# A nanobody against a helical surface of LYR motif-containing protein 2

A tryptophan lay at the heart of the site on the target, tetrapod LYR motif-containing protein 2, surrounded by a tyrosine, leucines and several acidic side chains. All structures described here were computed, and every gain, loss or unchanged result was likewise an estimate rather than a measurement.

Target sequence: MAASRLPPTALTLKQFLRRQQVLQLYRKILQAIRRVPNEADRHYLRDWAREEFKRNKNATHEDAIMMMITQGNLQLQELERTLNLAQT

Starting nanobody: EVQLVESGGGLVQPGGSLRLSCAASGFIIGIQAMSWVRQAPGKGLEWVATIGVLNSRIDYVDSVQGRFTISRDNAKKSLYLQMNSLRAEDTAVYYCARQAYPLSRSVDDIDKRGQGTLVTVSS

Backbone model:
Amino acid sequence: MAASRLPPTALTLKQFLRRQQVLQLYRKILQAIRRVPNEADRHYLRDWAREEFKRNKNATHEDAIMMMITQGNLQLQELERTLNLAQT
Amino acid sequence: EVQLVESGGGLVQPGGSLRLSCAASGFIIGIQAMSWVRQAPGKGLEWVATIGVLNSRIDYVDSVQGRFTISRDNAKKSLYLQMNSLRAEDTAVYYCARQAYPLSRSVDDIDKRGQGTLVTVSS
């Protein structure tokens, strides 16, 4: 009998680390949203971010998770760029 | 204060191409879900395309999928619709629109639109 074996539904270490990356990215996006001066815009963006997080939370396929991380980083960069433009 | 001004409409033959532009002011276009909607003569508004918050998702009505391309330039505060392979049924007044909710893809949730630009597709 093998000394240990992960159950079929358990996360691998790689999957766990990928999910932590997604969660940290979500937190960075929420932090950037706090810099948006208009409260209605912050509410709008938080609603959007919450739905994106729901998608990432349920992803299990590695290619899909890596796509989400790539897209999330681009979205964070775009948000930061947009905030810099709005402040000028 | 919030303004959307469409341009680029005109008369074009079937199979032709046209690029619509929308100048936005009074709000941050890049953080909003933005749509193109259209109204054919004697008909109601039809949703055409949406570009989502921070370019997250782009969706089209089935009848224009593969022919139209929505895009946005935040630095120029502009939204665009590239229309290729135009058909007679694409004849309409086209409106640039802001969605009240970040995931909306509908004419019912528009909170601001411009005056429109006429596209006529005719032989």

The tryptophan, W48, met the binder's CDR2 and CDR3 loops, while CDR1 lay against target D41, Y44 and L45. Each variant was built on and compared with the baseline, the best design up to that point.

## CDR2 and the central tryptophan

The CDR2 swap S56K gave a much poorer predicted binder. Serine had hydrogen-bonded to target W48, whereas the lysine variant could not be placed reliably on the target. A long, charged side chain may not have fitted where the small hydroxyl had sat.

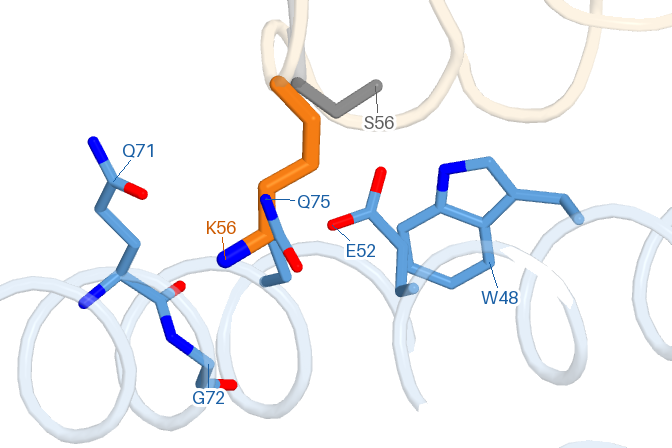
S56K laid onto the earlier pose near target W48, E52 and Q75, with the old side chain gray, the new one orange and target residues blue. Dashes in these pictures mark polar contacts in a single prediction; a bond that most other predictions lack is treated as absent in the text.

V53L, also in CDR2, made the nanobody a much poorer predicted binder. Valine had rested against target Y44 and W48, and leucine kept both while reaching L45. The contacts did not explain the loss, although the larger side chain may have crowded the loop.

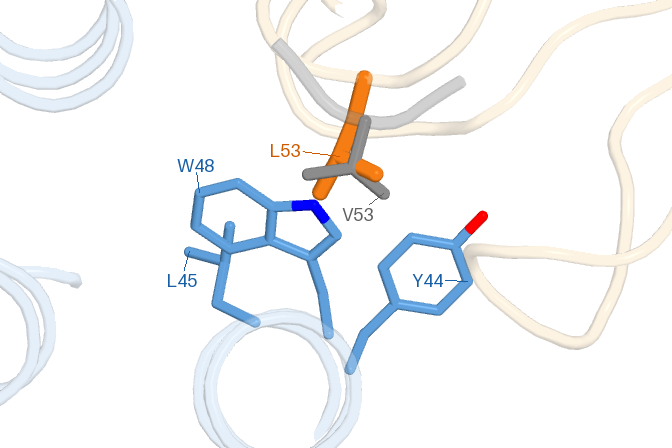
V53L beside target Y44, L45 and W48.

Pairing L54T in CDR2 with Q99V in CDR3 produced a far poorer predicted binder. Leucine had touched target W48, Q75, E78 and L79, and the shorter threonine lost Q75. The backbone hydrogen bond between binder position 99 and target Y44 survived. Reduced packing was a plausible cause, but this variant could not separate the swaps.

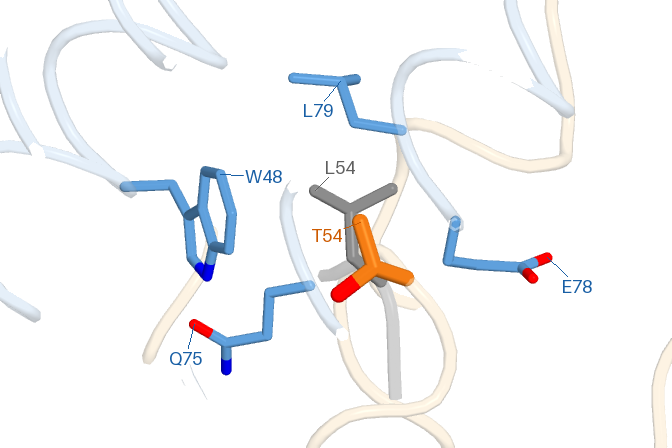
L54T among target W48, Q75, E78 and L79.

## The loops around target Y44 and L45

With Y101K in CDR3, the nanobody was a better predicted binder and became the baseline. Both side chains only grazed target Y44, though binder S56 gained contact with target Q75. Lysine may have suited the acidic surface, but no salt bridge appeared to support that inference.

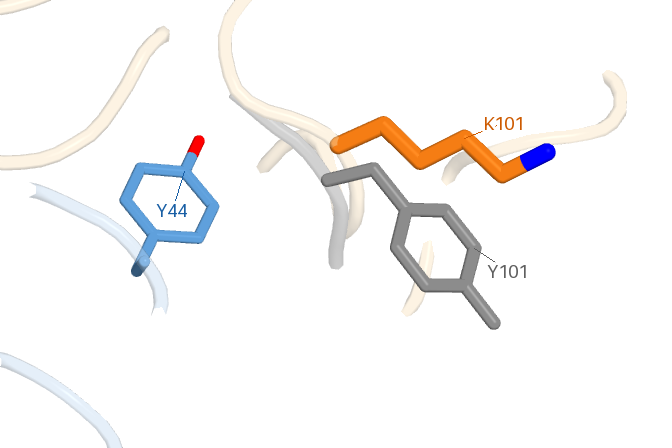
Y101K near target Y44.

G30A and I31L in CDR1, together with V53P, yielded a better predicted binder, and all three were carried forward. Alanine reached target T82, where glycine had made no stable contact. Leucine kept isoleucine's contacts with target D41, L45 and T82 and added V36. Proline gave up target Y44 but stayed on W48, and binder S56 regained its hydrogen bond to that tryptophan. Fuller nonpolar packing or a stiffer CDR2 could have helped, though no single swap could be credited.

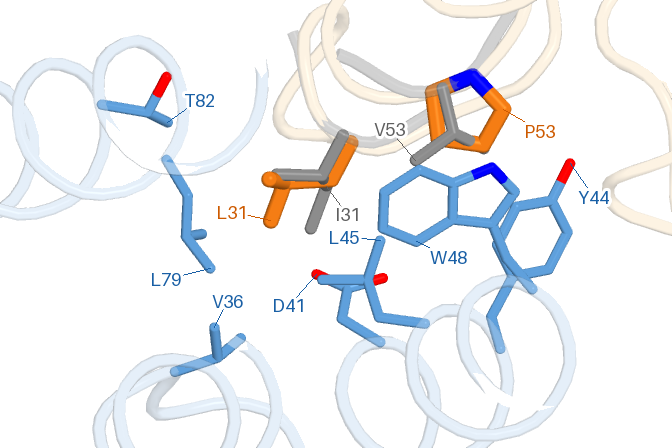
I31L and V53P with target V36, D41, Y44, L45, W48 and T82.

## The acidic rim and adjoining nonpolar contacts

The variant combining N55Y in CDR2 with L103S in CDR3 was a poorer predicted binder. Asparagine had only brushed target E78, whereas tyrosine lay against L74 and E78. Serine lost leucine's contact with target E51, and packing on target T82, D41 and Q75 diminished elsewhere. Either swap could have been responsible.

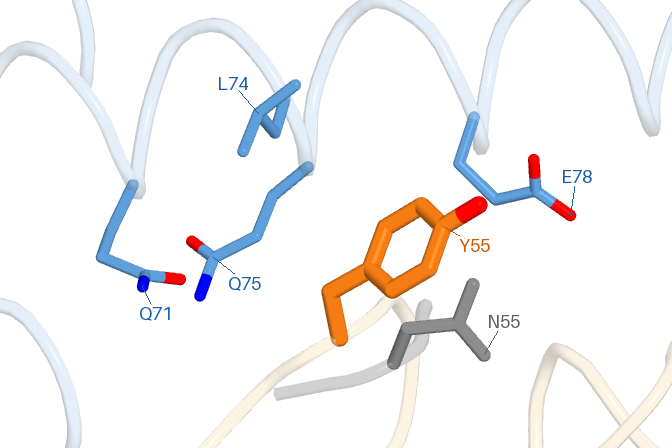
N55Y near target Q71, L74, Q75 and E78.

L31K with L103I resulted in a much poorer predicted binder. Lysine formed a salt bridge with target D41 but lost V36, and binder Q32 no longer hydrogen-bonded to D41. Isoleucine kept the contact with target E51. Placing a charge in a partly nonpolar patch may have cost more than the salt bridge returned, although the swaps were not separated.

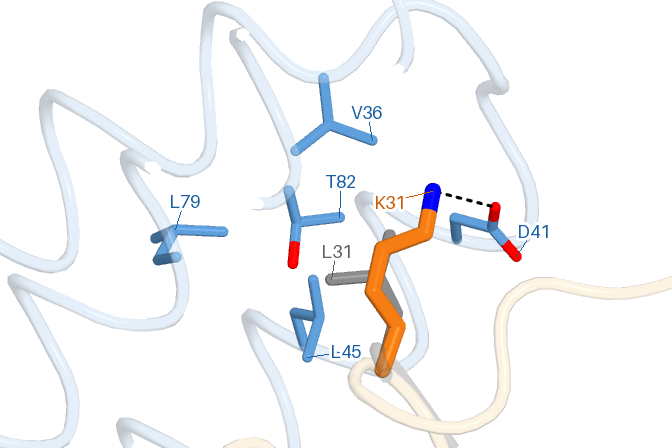
L31K among target V36, D41, L45 and T82.

A much poorer predicted binder came from L54Y with Q99R. Tyrosine retained target Q75, E78 and L79 but lost W48, as did the packing of binder S56. Arginine preserved the backbone hydrogen bond to target Y44. The aromatic ring may have been too bulky for leucine's space, though a cost from arginine could not be excluded.

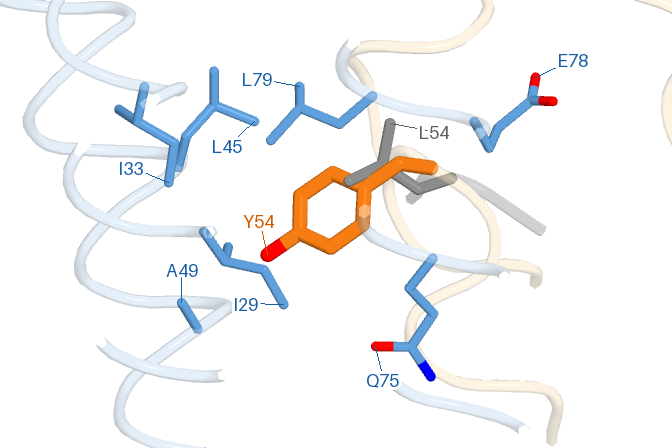
L54Y with target L45, Q75, E78 and L79.

On its own, N55Y gave a poorer predicted binder. Tyrosine again covered target L74 and E78 and added a backbone hydrogen bond to Q71. However, binder L31, S56 and R57 lost their packing against target D41, Q75 and E52, respectively. The new contacts appeared to come at the expense of the existing fit.

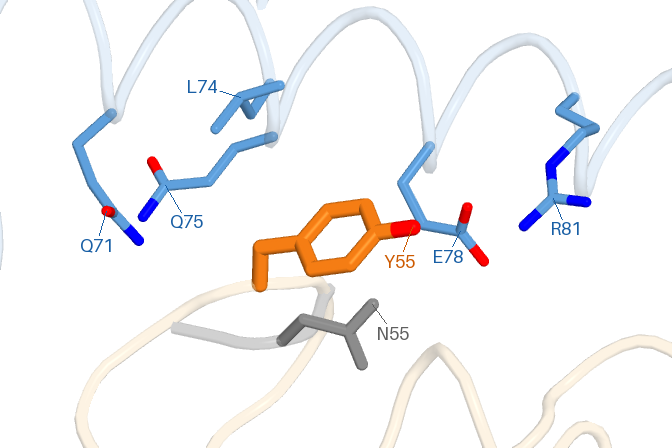
N55Y beside target Q71, L74, E78 and R81.

L103S alone left the nanobody a comparable predicted binder and was not kept. The contact with target E51 disappeared, and binder R57 lost its salt bridge to E52 and its packing on E52 and R55. These interactions seemed dispensable here, pointing to N55Y as the liability in the earlier pair.

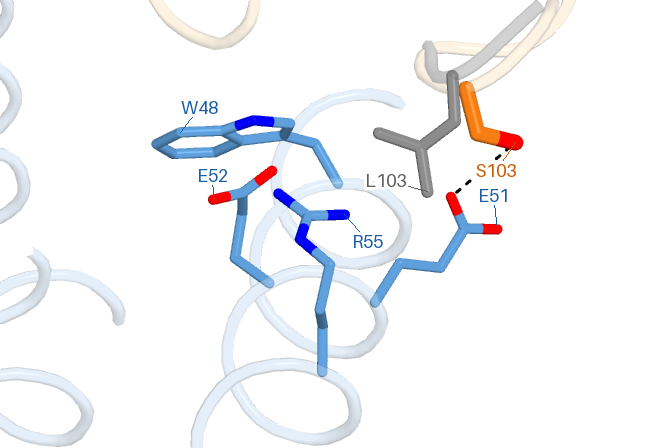
L103S near target W48, E51, E52 and R55.

The CDR1 swaps I29F and Q32K made a better predicted binder, which became the baseline. Neither residue at position 29 touched the target consistently. Lysine replaced glutamine's hydrogen bond to target D41 with a salt bridge while still lying against Y44. Elsewhere, binder P53 and N74 gained packing on target L45 and E78, respectively, and binder R57 lost its salt bridge to E52. Charge pairing was the likeliest source of the gain, but phenylalanine might also have shaped the loop.

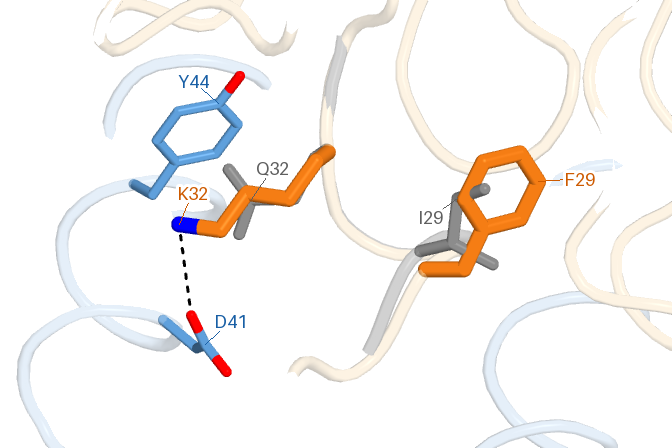
Q32K and I29F with target D41 and Y44.

## CDR2 and CDR3 along the tryptophan's helix

Introduced alone, L54T produced a far poorer predicted binder. Threonine held target E78 and L79 but lost W48 and Q75. This swap was thus sufficient for a large loss without Q99V, probably because a short, polar side chain left a nonpolar space underfilled.

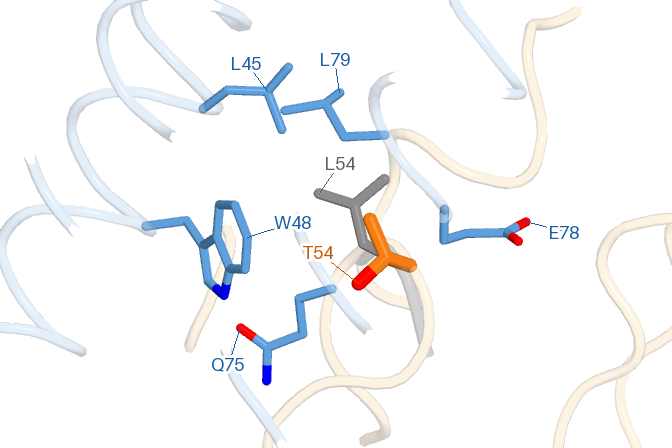
L54T with target L45, W48, Q75, E78 and L79.

With K101P and P102A in CDR3, the variant was a much poorer predicted binder. Position 101 still only skimmed target Y44. Alanine kept the original proline's contacts with target Y44 and W48 but lost D47, and binder L31 slipped off target D41. Moving the proline may have altered the loop's preferred shape, although each swap's share remained unknown.

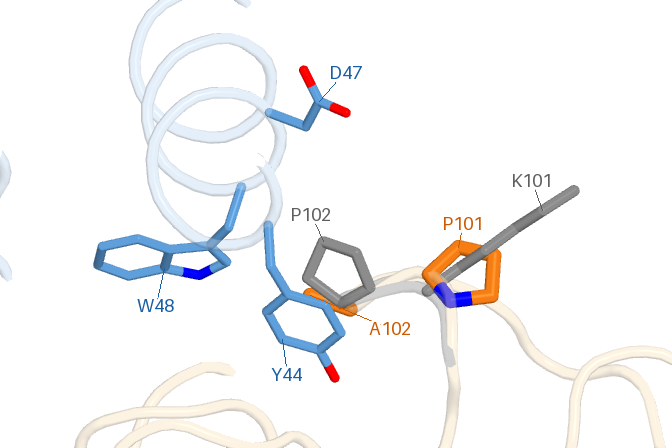
P102A and K101P beside target Y44, D47 and W48.

R57Y in CDR2 led to a much poorer predicted binder. Arginine had lain against target R55 despite their like charges, and tyrosine made no lasting contact. Binder P53 and N74 also lost their packing on target L45 and E78. Removing an apparent repulsion did not help, perhaps because arginine suited the wider acidic surface.

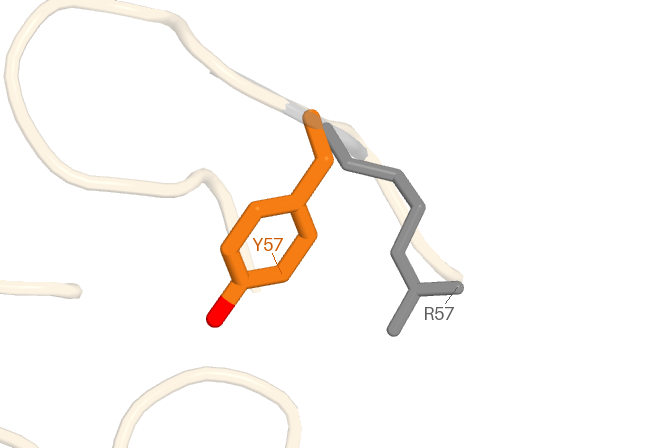
R57Y, with the old binder laid onto the new pose and no target residue close enough to be drawn.

The L103H variant was neither a better nor a poorer predicted binder, and the baseline stood. Where leucine had touched only target E51, histidine also reached W48 and E52 and hydrogen-bonded to the W48 backbone. Together with the serine result, this suggested a tolerant position where contacts mattered little.

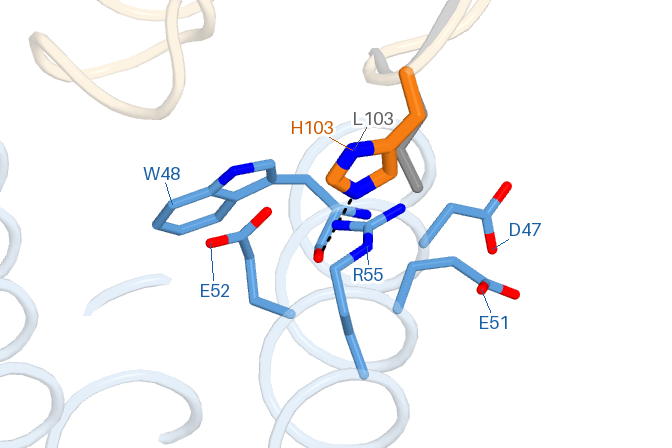
L103H near target W48, E51 and E52.

L54I gave a much poorer predicted binder. Isoleucine touched the same target residues as leucine, but binder L31, S56 and N74 lost packing on target T82, Q75 and E78, respectively. Since the two side chains are isomers, shape probably mattered: branching nearer the backbone may have shifted how the nanobody sat.

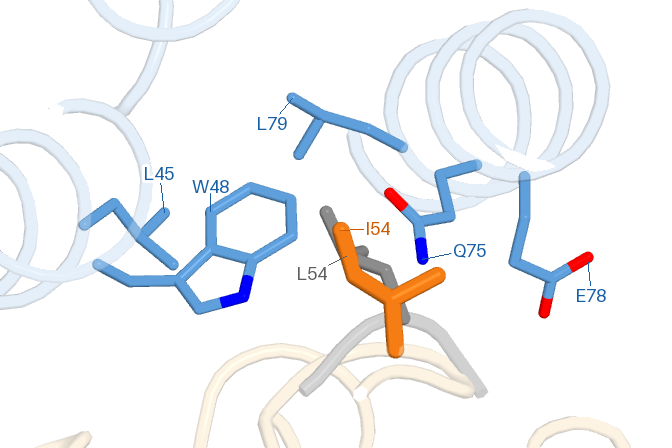
L54I among target L45, W48, Q75, E78 and L79.

## The interface as a whole

The best design carried I29F, G30A, I31L, Q32K, V53P and Y101K. It was a far better predicted binder than the starting nanobody, with a confidently modelled interface.

Final sequence: EVQLVESGGGLVQPGGSLRLSCAASGFIFALKAMSWVRQAPGKGLEWVATIGPLNSRIDYVDSVQGRFTISRDNAKKSLYLQMNSLRAEDTAVYYCARQAKPLSRSVDDIDKRGQGTLVTVSS

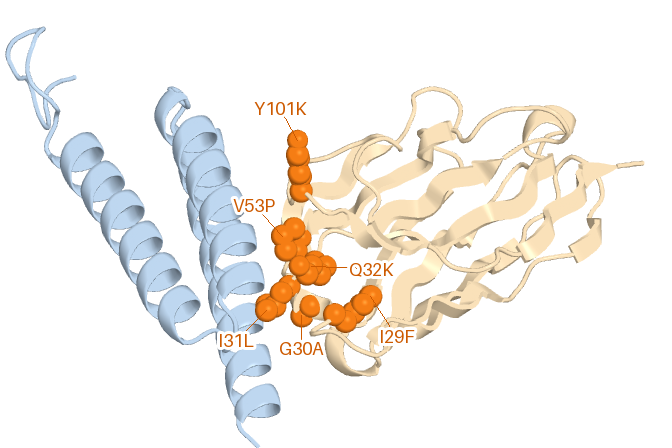
The final complex, with the target pale blue, the binder pale orange and side chains that differ from the start as orange spheres.

The predictions favored a closely fitted CDR2 around target W48, with leucine at binder position 54, a small hydrogen-bonding serine at 56 and arginine at 57. Proline at 53 was favored as part of a set with nonpolar A30 and L31, which covered the target patch formed by V36, L45 and T82. Lysine at 32, introduced alongside F29, complemented target D41. Binder P102 lay across target Y44, D47 and W48, backbone hydrogen bonds linked binder A33 and Q99 to Y44, and framework N74 hydrogen-bonded to target E78. Lysine was preferred to tyrosine at binder position 101, while 103 tolerated both serine and histidine.

The predictions disfavored threonine or isoleucine at binder position 54, leucine at 53, lysine at 56 and tyrosine at 55 or 57. Paired swaps also argued, less directly, against tyrosine at 54, lysine at 31 and moving the CDR3 proline. Overall, they favored preserving the fit around the tryptophan and placing positive charge selectively, rather than simply adding contacts.